Recognition of a Veillonella DUF4367 domain-containing protein by a nanobody

The nanobody covers a mostly helical surface of its target, a DUF4367 domain-containing protein from Veillonella. Nonpolar side chains lie there among charged and amide groups, with loops contributing the rest of the starting site.

Target sequence: MDIIRVELEEKYIADAEPREECIAFSVYIKSGDFSGRGTFVYTVNEFRELISQLKLIYITLDGEVRIAYDDSDDYVHIICNSYGHIKVEAQLGGSWRDNWVKLLLNTDQTVLNDVIQQCNSILKK

Starting nanobody: EVQLQASGGGFVQPGGSLRLSCAASGADLSTSDSGWFRQAPGKEREFVSAIKLGGSIRHYYADSVKGRFTISRDNSKNTVYLQMNSLRAEDTATYYCAWVIEDENGRLTRYWGQGTQVTVSS

A model of the two together, with the target as the first chain:
């Protein structure tokens, strides 16, 4: 069925000042016969803020969050309506490559909880 | 087993005040997020207010109640409160408390209390 996975690719310390710890992670999405994977890089503080934003959506059953970073046209936009229904809009694979995909999923809070858990797991390592 | 009991509802005139309480048992909830929702007859349940823990404690309110309602918590009693002032007929609803518990693996679970009725009659 529909799948969203958040996976750690690499943790590293940036070479330039300030020398912040960074998390490179990927998001894989499958919707029916279509799937894609995008890669994103956040500082640890940005990643903690992402988790906080996702948890706020879970608590209030409303809101939105966008996963994106400057080096890519890829994004994952998670939108919760007032009844806890989740819409995920995504562009994955990078627009500069030969192949990329744009996906739309309509899902529920169980997917949001999975994403939160996966992000928490990445942060622990 | 986590159990939540909301109380403090009742009948009140417009402009009046009520204080709701939600006591939790069956888990250590001192580090958990909590909040209030309401459902009027014929409408879907809507968000009212929440306390979110993190680097700092934050309080959230639906626009319709901001400035009139105040959420608070007493960790020693494992209880969350909703102080409702300047009540209006539109605030008439069954009020539900909710607690969100995070397990060791980072997975969230939401628990709902039984509702308490608030009726504001003009």
């Amino acid at each position: 069925m529909d799948i969203i996975r958040v996976e750690l690719e690499e943790k590293y310390i940036a070479d330039a000042e300030p020398r912040e710890e960074c998390i490179a992670f990927s998001v894989y999405i499958k919707s029916g016969d279509f799937s894609g994977r995008g890669t994103f890089v956040y500082t640890v503080n940005e990643f903690r803020e992402l988790i906080s934003q996702l948890k706020l959506i879970y608590i209030t059953l409303d809101g939105e969050v966008r996963i994106a970073y400057d080096d890519s046209d890829d994004y994952v936009h998670i939108i919760c309506n007032s009844y806890g229904h989740i819409k995920v809009e995504a562009q994955l694979g990078g627009s500069w490559r030969d192949n990329w995909v744009k996906l739309l999923l309509n899902t529920d809070q169980t997917v949001l909880n999975d994403v939160i858990q996966q992000c928490n797991s990445i942060l622990k390592k | 087993e986590v159990q939540l009991q909301a109380s403090g509802g009742g009948f009140v005139q417009p402009g009046g005040s009520l204080r709701l309480s939600c006591a939790a048992s069956g888990a250590d909830l001192s580090t958990s997020d909590s909040g209030w929702f309401r459902q009027a007859p014929g409408k879907e349940r809507e968000f009212v207010s929440a306390i979110k823990l993190g680097g700092s404690i934050r309080h959230y309110y639906a626009d319709s109640v901001k400035g009139r309602f105040t959420i608070s918590r007493d960790n020693s009693k494992n209880t969350v409160y909703l102080q409702m002032n300047s009540l209006r007929a539109e605030d008439t609803a069954t009020y539900y408390c909710a607690w969100v518990i995070e397990d060791e693996n980072g997975r969230l679970t939401r628990y709902w209390g039984q509702g308490t009725q608030v009726t504001v009659s003009s």

Numbering runs sequentially along each chain and follows no antibody scheme. All structures and outcomes are computed predictions, untested by experiment. Each trial alters the working design, the best found so far.

Trial 1. With R107M/R110T in place, the target is predicted to be engaged far worse than by the starting design. In the binder's CDR3 loop, R107 forms a salt bridge with target D114, while R110 lies against target Y58 and L61 and hydrogen-bonds to the target's Q109 and Y58 backbone. The variant cannot be placed reliably, perhaps because neither replacement offers arginine's charge or far-reaching hydrogen bonds.

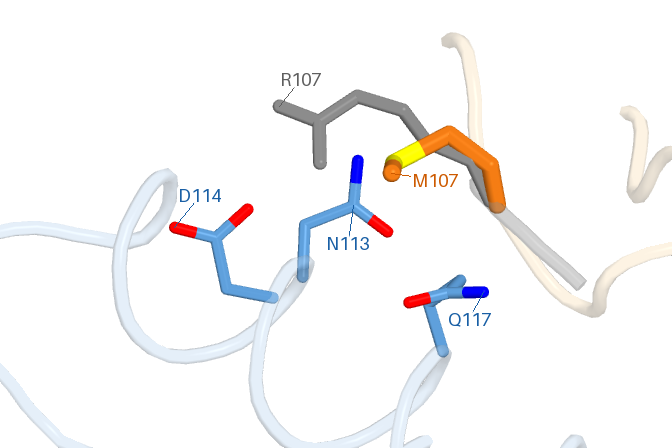
R107M with target N113, D114 and Q117; the old side chain is gray, the new one orange and the target's residues blue. These views use one predicted model apiece and draw its polar contacts as dashes; the description keeps to bonds found in a majority of the models.

Trial 2. As for E104K/L108I, the binder is expected to hold the target far more loosely. In CDR3, E104 makes a backbone hydrogen bond to target K124, and L108 rests against target Y58 and I116, with backbone bonds to Y58 and N113. No dependable complex emerges. Lysine might repel target K124, and isoleucine's branch might crowd the bonded backbone.

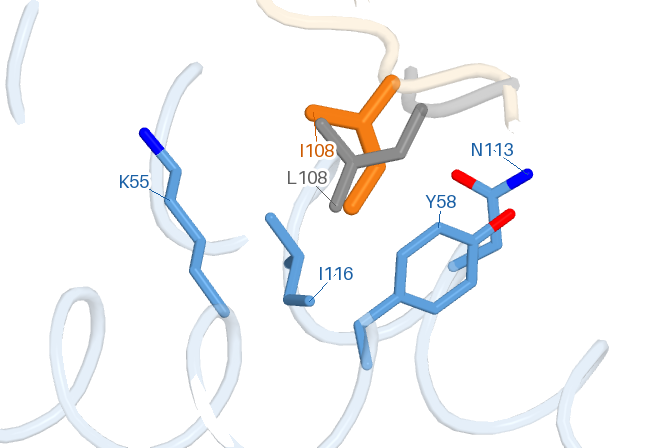
L108I with target K55, Y58, N113 and I116.

Trial 3. The D33K/E102P variant is modelled as far less able to bind. Beforehand, D33 in CDR1 contacts target I59, and E102 in CDR3 forms a salt bridge with target K55. The new arrangement is uncertain, but proline cannot keep that bridge, and the longer lysine may fit poorly.

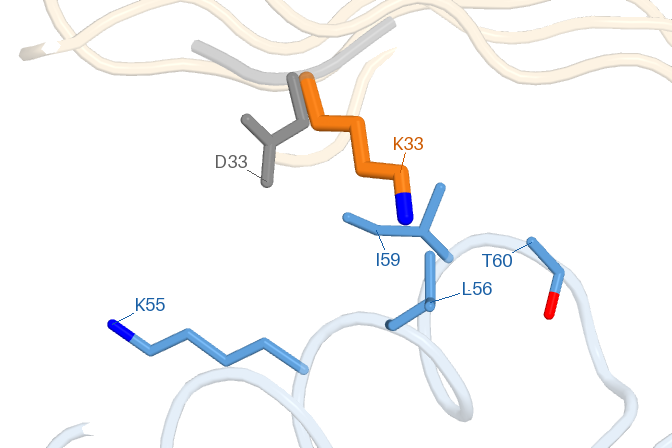
D33K laid onto the earlier design's pose, with target K55, L56, I59 and T60.

Trial 4. With R107P/L108I in place, predicted engagement is far worse. Proline lacks the charge with which binder R107 pairs with target D114, and isoleucine reshapes the side chain facing target Y58 and I116. Either may distort CDR3, though no trustworthy placement is available to show it.

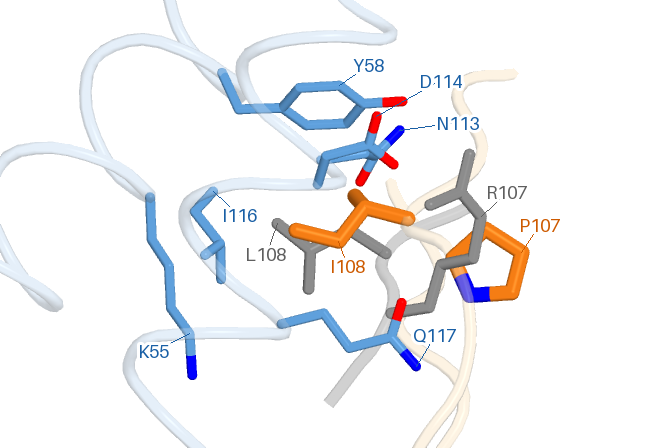
R107P/L108I with target K55, Y58, N113, D114, I116 and Q117.

Trial 5. For V100M/T109Y, both in CDR3, computed binding is looser. Binder V100 contacts target Y58, whereas methionine meets I59 instead. Binder residue 109 only grazes target Y58 before and after. The shifted packing may be the cost, and a new hydrogen bond from framework E44 to target H85 evidently does not compensate. The starting design remains the working design.

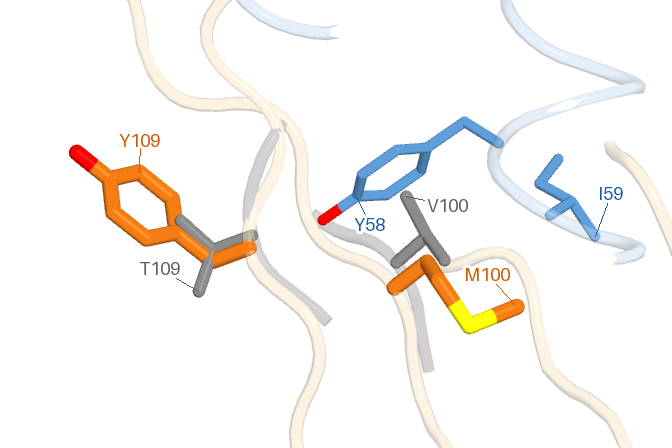
V100M/T109Y with target Y58 and I59.

Trial 6. The D33N/G55R variant is predicted to bind better and becomes the working design. Binder N33 keeps the contact with target I59, where a neutral amide may suit the nonpolar neighbour better than a carboxylate. In CDR2, a glycine without lasting contacts becomes an arginine near target R48, a pairing of like charges that does not explain the gain. Binder L108 also trades contact with target I116 for K55. Neither mutation can be credited alone.

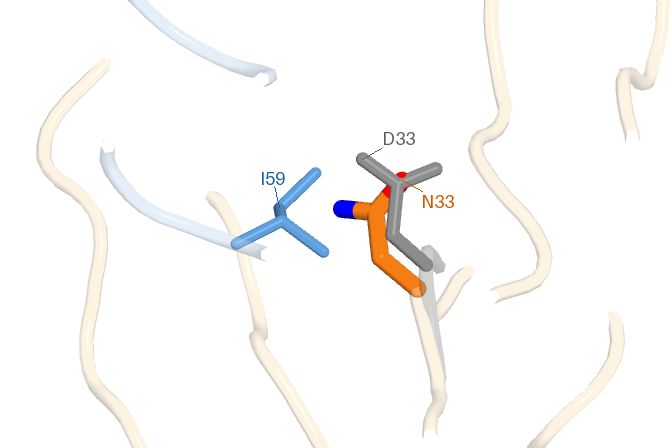
D33N with target I59.

Trial 7. With V100L/R107F in place, modelled engagement is far worse than in the working design. Binder V100 sits against target Y58 and I59, where leucine may be too bulky. Phenylalanine cannot reproduce binder R107's salt bridge to target D114 or its hydrogen bond to Q117. The variant's own contacts remain uncertain.

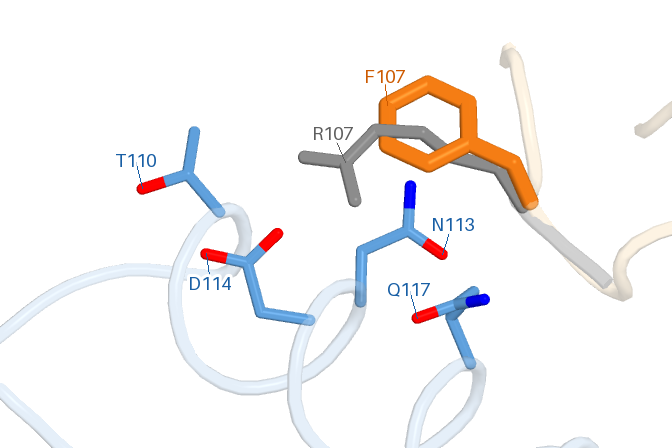
R107F with target T110, N113, D114 and Q117.

Trial 8. As for L108E/R110F, binding is expected to be far looser, and no reliable complex is found. Glutamate would put a charge where binder L108 lies against target Y58. Phenylalanine would forfeit binder R110's hydrogen bonds to target Q109 and the backbone of Y58 and I59.

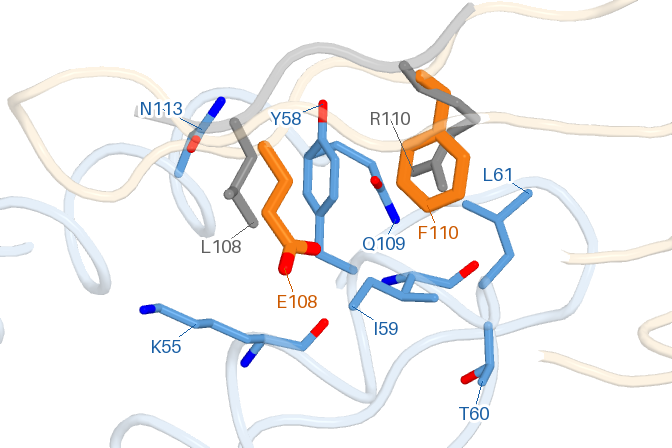
L108E/R110F laid onto the earlier design's pose, with target residues including Y58, I59, L61, Q109 and N113.

Trial 9. The S34N/D103E variant is computed to be better able to bind, and both mutations are carried forward. Neither original residue has a lasting target contact. Afterwards, N34 in CDR1 just brushes target I59, and E103 in CDR3 still has no steady partner. Binder E102 and G106 gain hydrogen bonds to target N120, the latter a backbone bond, which suggests an indirect effect on loop shape.

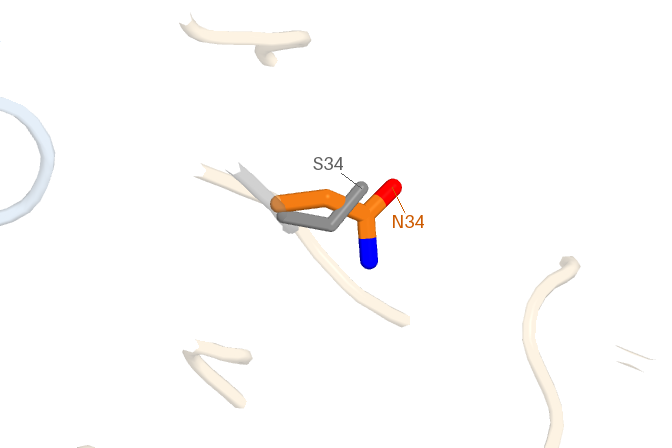
S34N, with no target residue near enough to be drawn.

Trial 10. With N105T/R107Y in place, the target is predicted to be engaged better, and this becomes the working design. In CDR3, T105 preserves a backbone hydrogen bond to target Q117. Y107 lies against target N113 and Q117 as arginine does, but gives up the salt bridge to D114 and the hydrogen bond to Q117. Binder L108 regains target I116. The bridge thus appears dispensable here, possibly because the loop packs better.

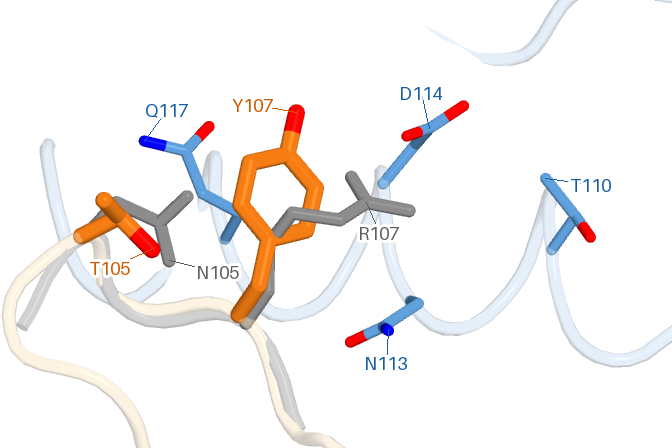
N105T/R107Y with target T110, N113, D114 and Q117.

Trial 11. For T105H/Y107F, modelled binding is far looser. Binder H105 retains the backbone bond to target Q117, but F107 loses Q117 and touches only N113. Elsewhere, binder E44 loses its bond to target H85, binder K52 leaves target K55, and binder L108 leaves target I116. The missing hydroxyl, the larger histidine or both may unsettle the fit.

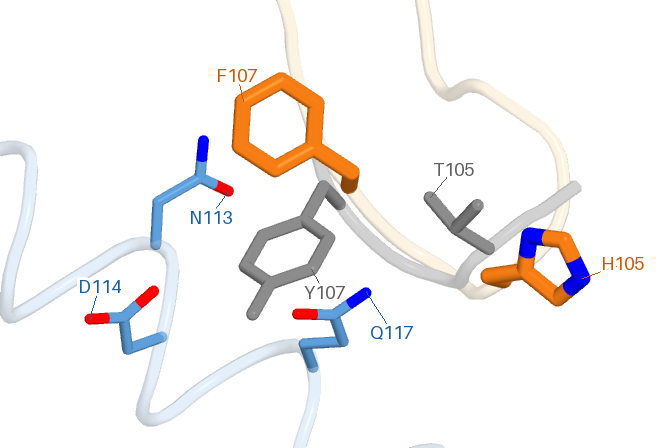
T105H/Y107F with target N113, D114 and Q117.

Trial 12. The K52T/L108Y variant is predicted to be far less able to bind. K52 in CDR2 hydrogen-bonds to target S52 and stretches across target K55, L56 and I59, whereas the short threonine reaches only I59. Binder Y108 keeps leucine's contacts and adds a hydrogen bond to target K55, but binder E102 loses its links to target K55 and N120. Framework E44 switches its bond from target H85 to S82. The losses seem to outweigh the new bonds.

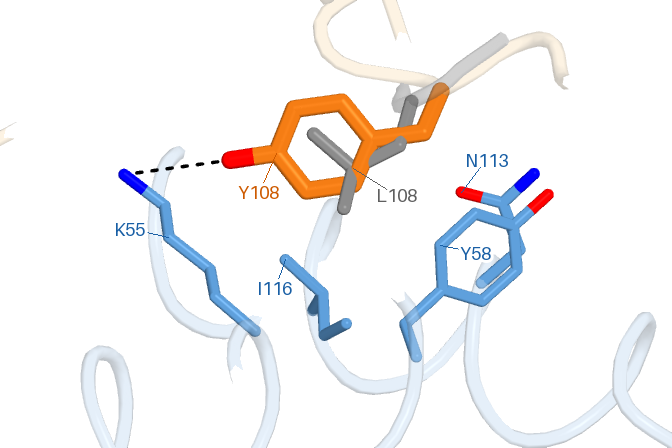
L108Y with target K55, Y58, N113 and I116.

Trial 13. With N34P/L108P in place, computed engagement is far worse. Binder P108 still meets target Y58, N113 and I116 but loses K55 and the backbone bond to Y58, consistent with proline's lack of an amide hydrogen. Binder P34 no longer brushes target I59, while binder K52 and W112 part from target K55 and L61, respectively. Either proline could contribute.

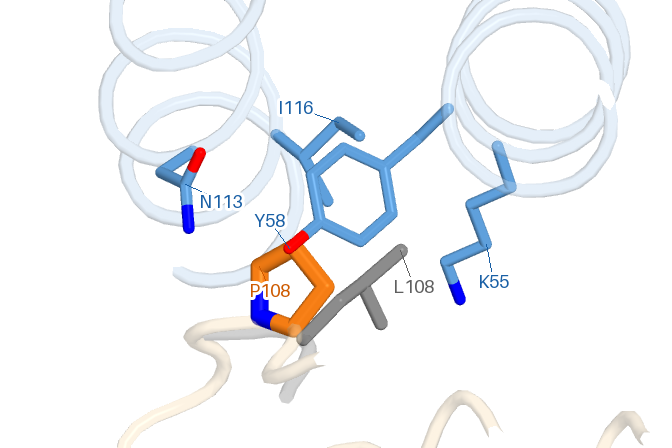
L108P with target K55, Y58, N113 and I116.

Trial 14. As for Y107R/L108S, the target is expected to be held far more loosely, with no dependable placement. Arginine at binder position 107 is accommodated beside target N113 and Q117 in earlier designs. Serine may be too small to replace leucine against target K55, Y58 and I116, although the pair does not isolate its effect.

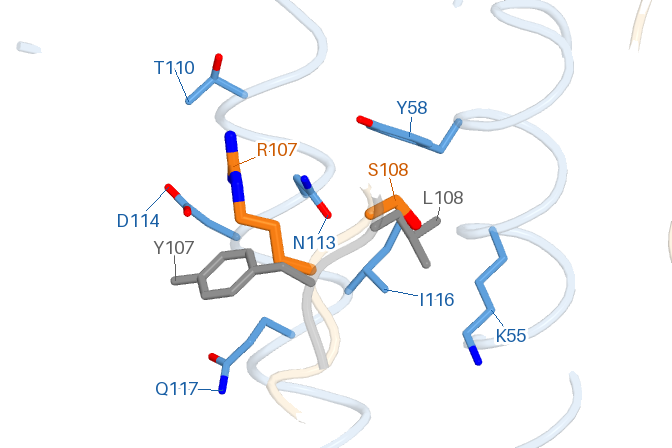
Y107R/L108S laid onto the earlier design's pose, with target residues including Y58, N113, D114, I116 and Q117.

Trial 15. The E102Q/L108K variant is modelled as far less able to bind, and its position on the target is unresolved. Glutamine removes the negative partner of target K55, while lysine would bring a positive charge to leucine's place beside that same residue. Repulsion and poorer nonpolar packing are both plausible.

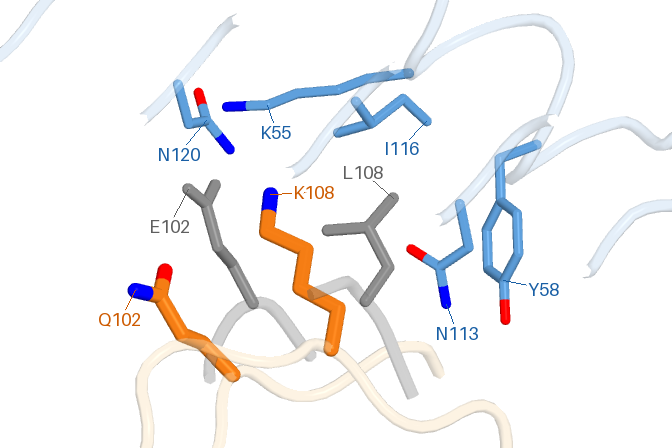
E102Q/L108K laid onto the earlier design's pose, with target K55, Y58, N113, I116 and N120.

Trial 16. With Y107W/R110P in place, predicted engagement is far worse, and the working design stands. Tryptophan may be too large for tyrosine's seat on target N113 and Q117, and proline cannot supply binder R110's hydrogen bonds to target Y58 and Q109. Without a reliable complex, both explanations remain tentative.

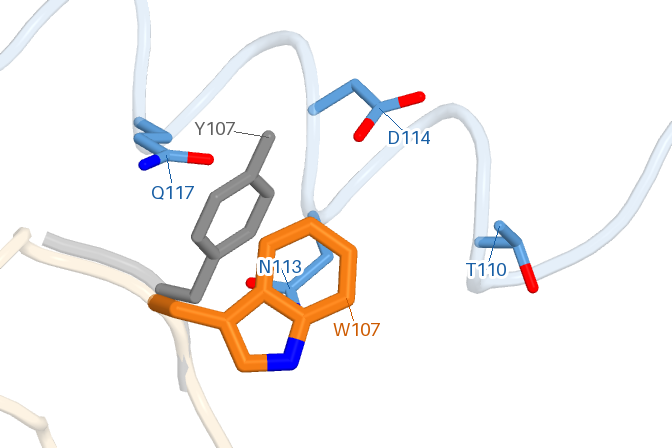
Y107W with target T110, N113, D114 and Q117.

The best design overall comes from trial 10. It carries D33N/S34N/G55R/D103E/N105T/R107Y and is predicted to bind far better than the start, with a confidently modelled interface.

Final nanobody: EVQLQASGGGFVQPGGSLRLSCAASGADLSTSNNGWFRQAPGKEREFVSAIKLGRSIRHYYADSVKGRFTISRDNSKNTVYLQMNSLRAEDTATYYCAWVIEEETGYLTRYWGQGTQVTVSS

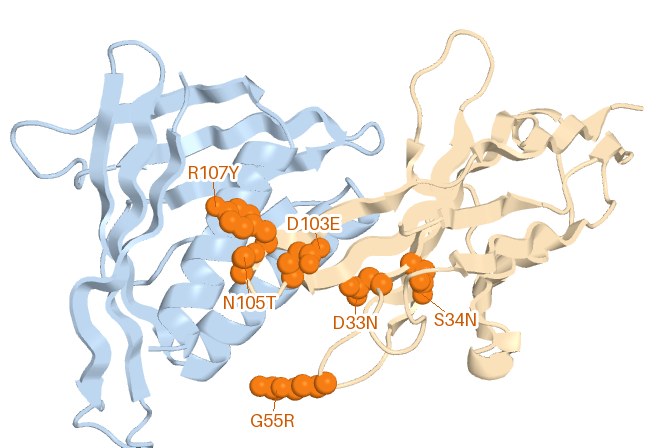
The whole final complex, with the target pale blue, the binder pale orange and side chains that differ from the start as orange spheres.

The predictions favor a CDR3 that combines packing with backbone hydrogen bonds along the target's helices. They favor leucine at binder position 108 against target Y58 and I116, arginine at 110 reaching target Y58, L61 and Q109, and glutamate at 102 pairing with target K55 and N120. Tyrosine at binder position 107, accompanied by T105, suits target N113 and Q117.

Around target I59, the favored binder residues are a compact V100, a neutral N33 and a long K52, while framework F37, F47 and W112 cover target T60 and L61. Because every mutation comes paired with another, these preferences are inferences. The predictions argue against prolines in the contacting stretch of CDR3, against replacing binder L108 or R110, and against shortening binder K52 or neutralizing binder E102.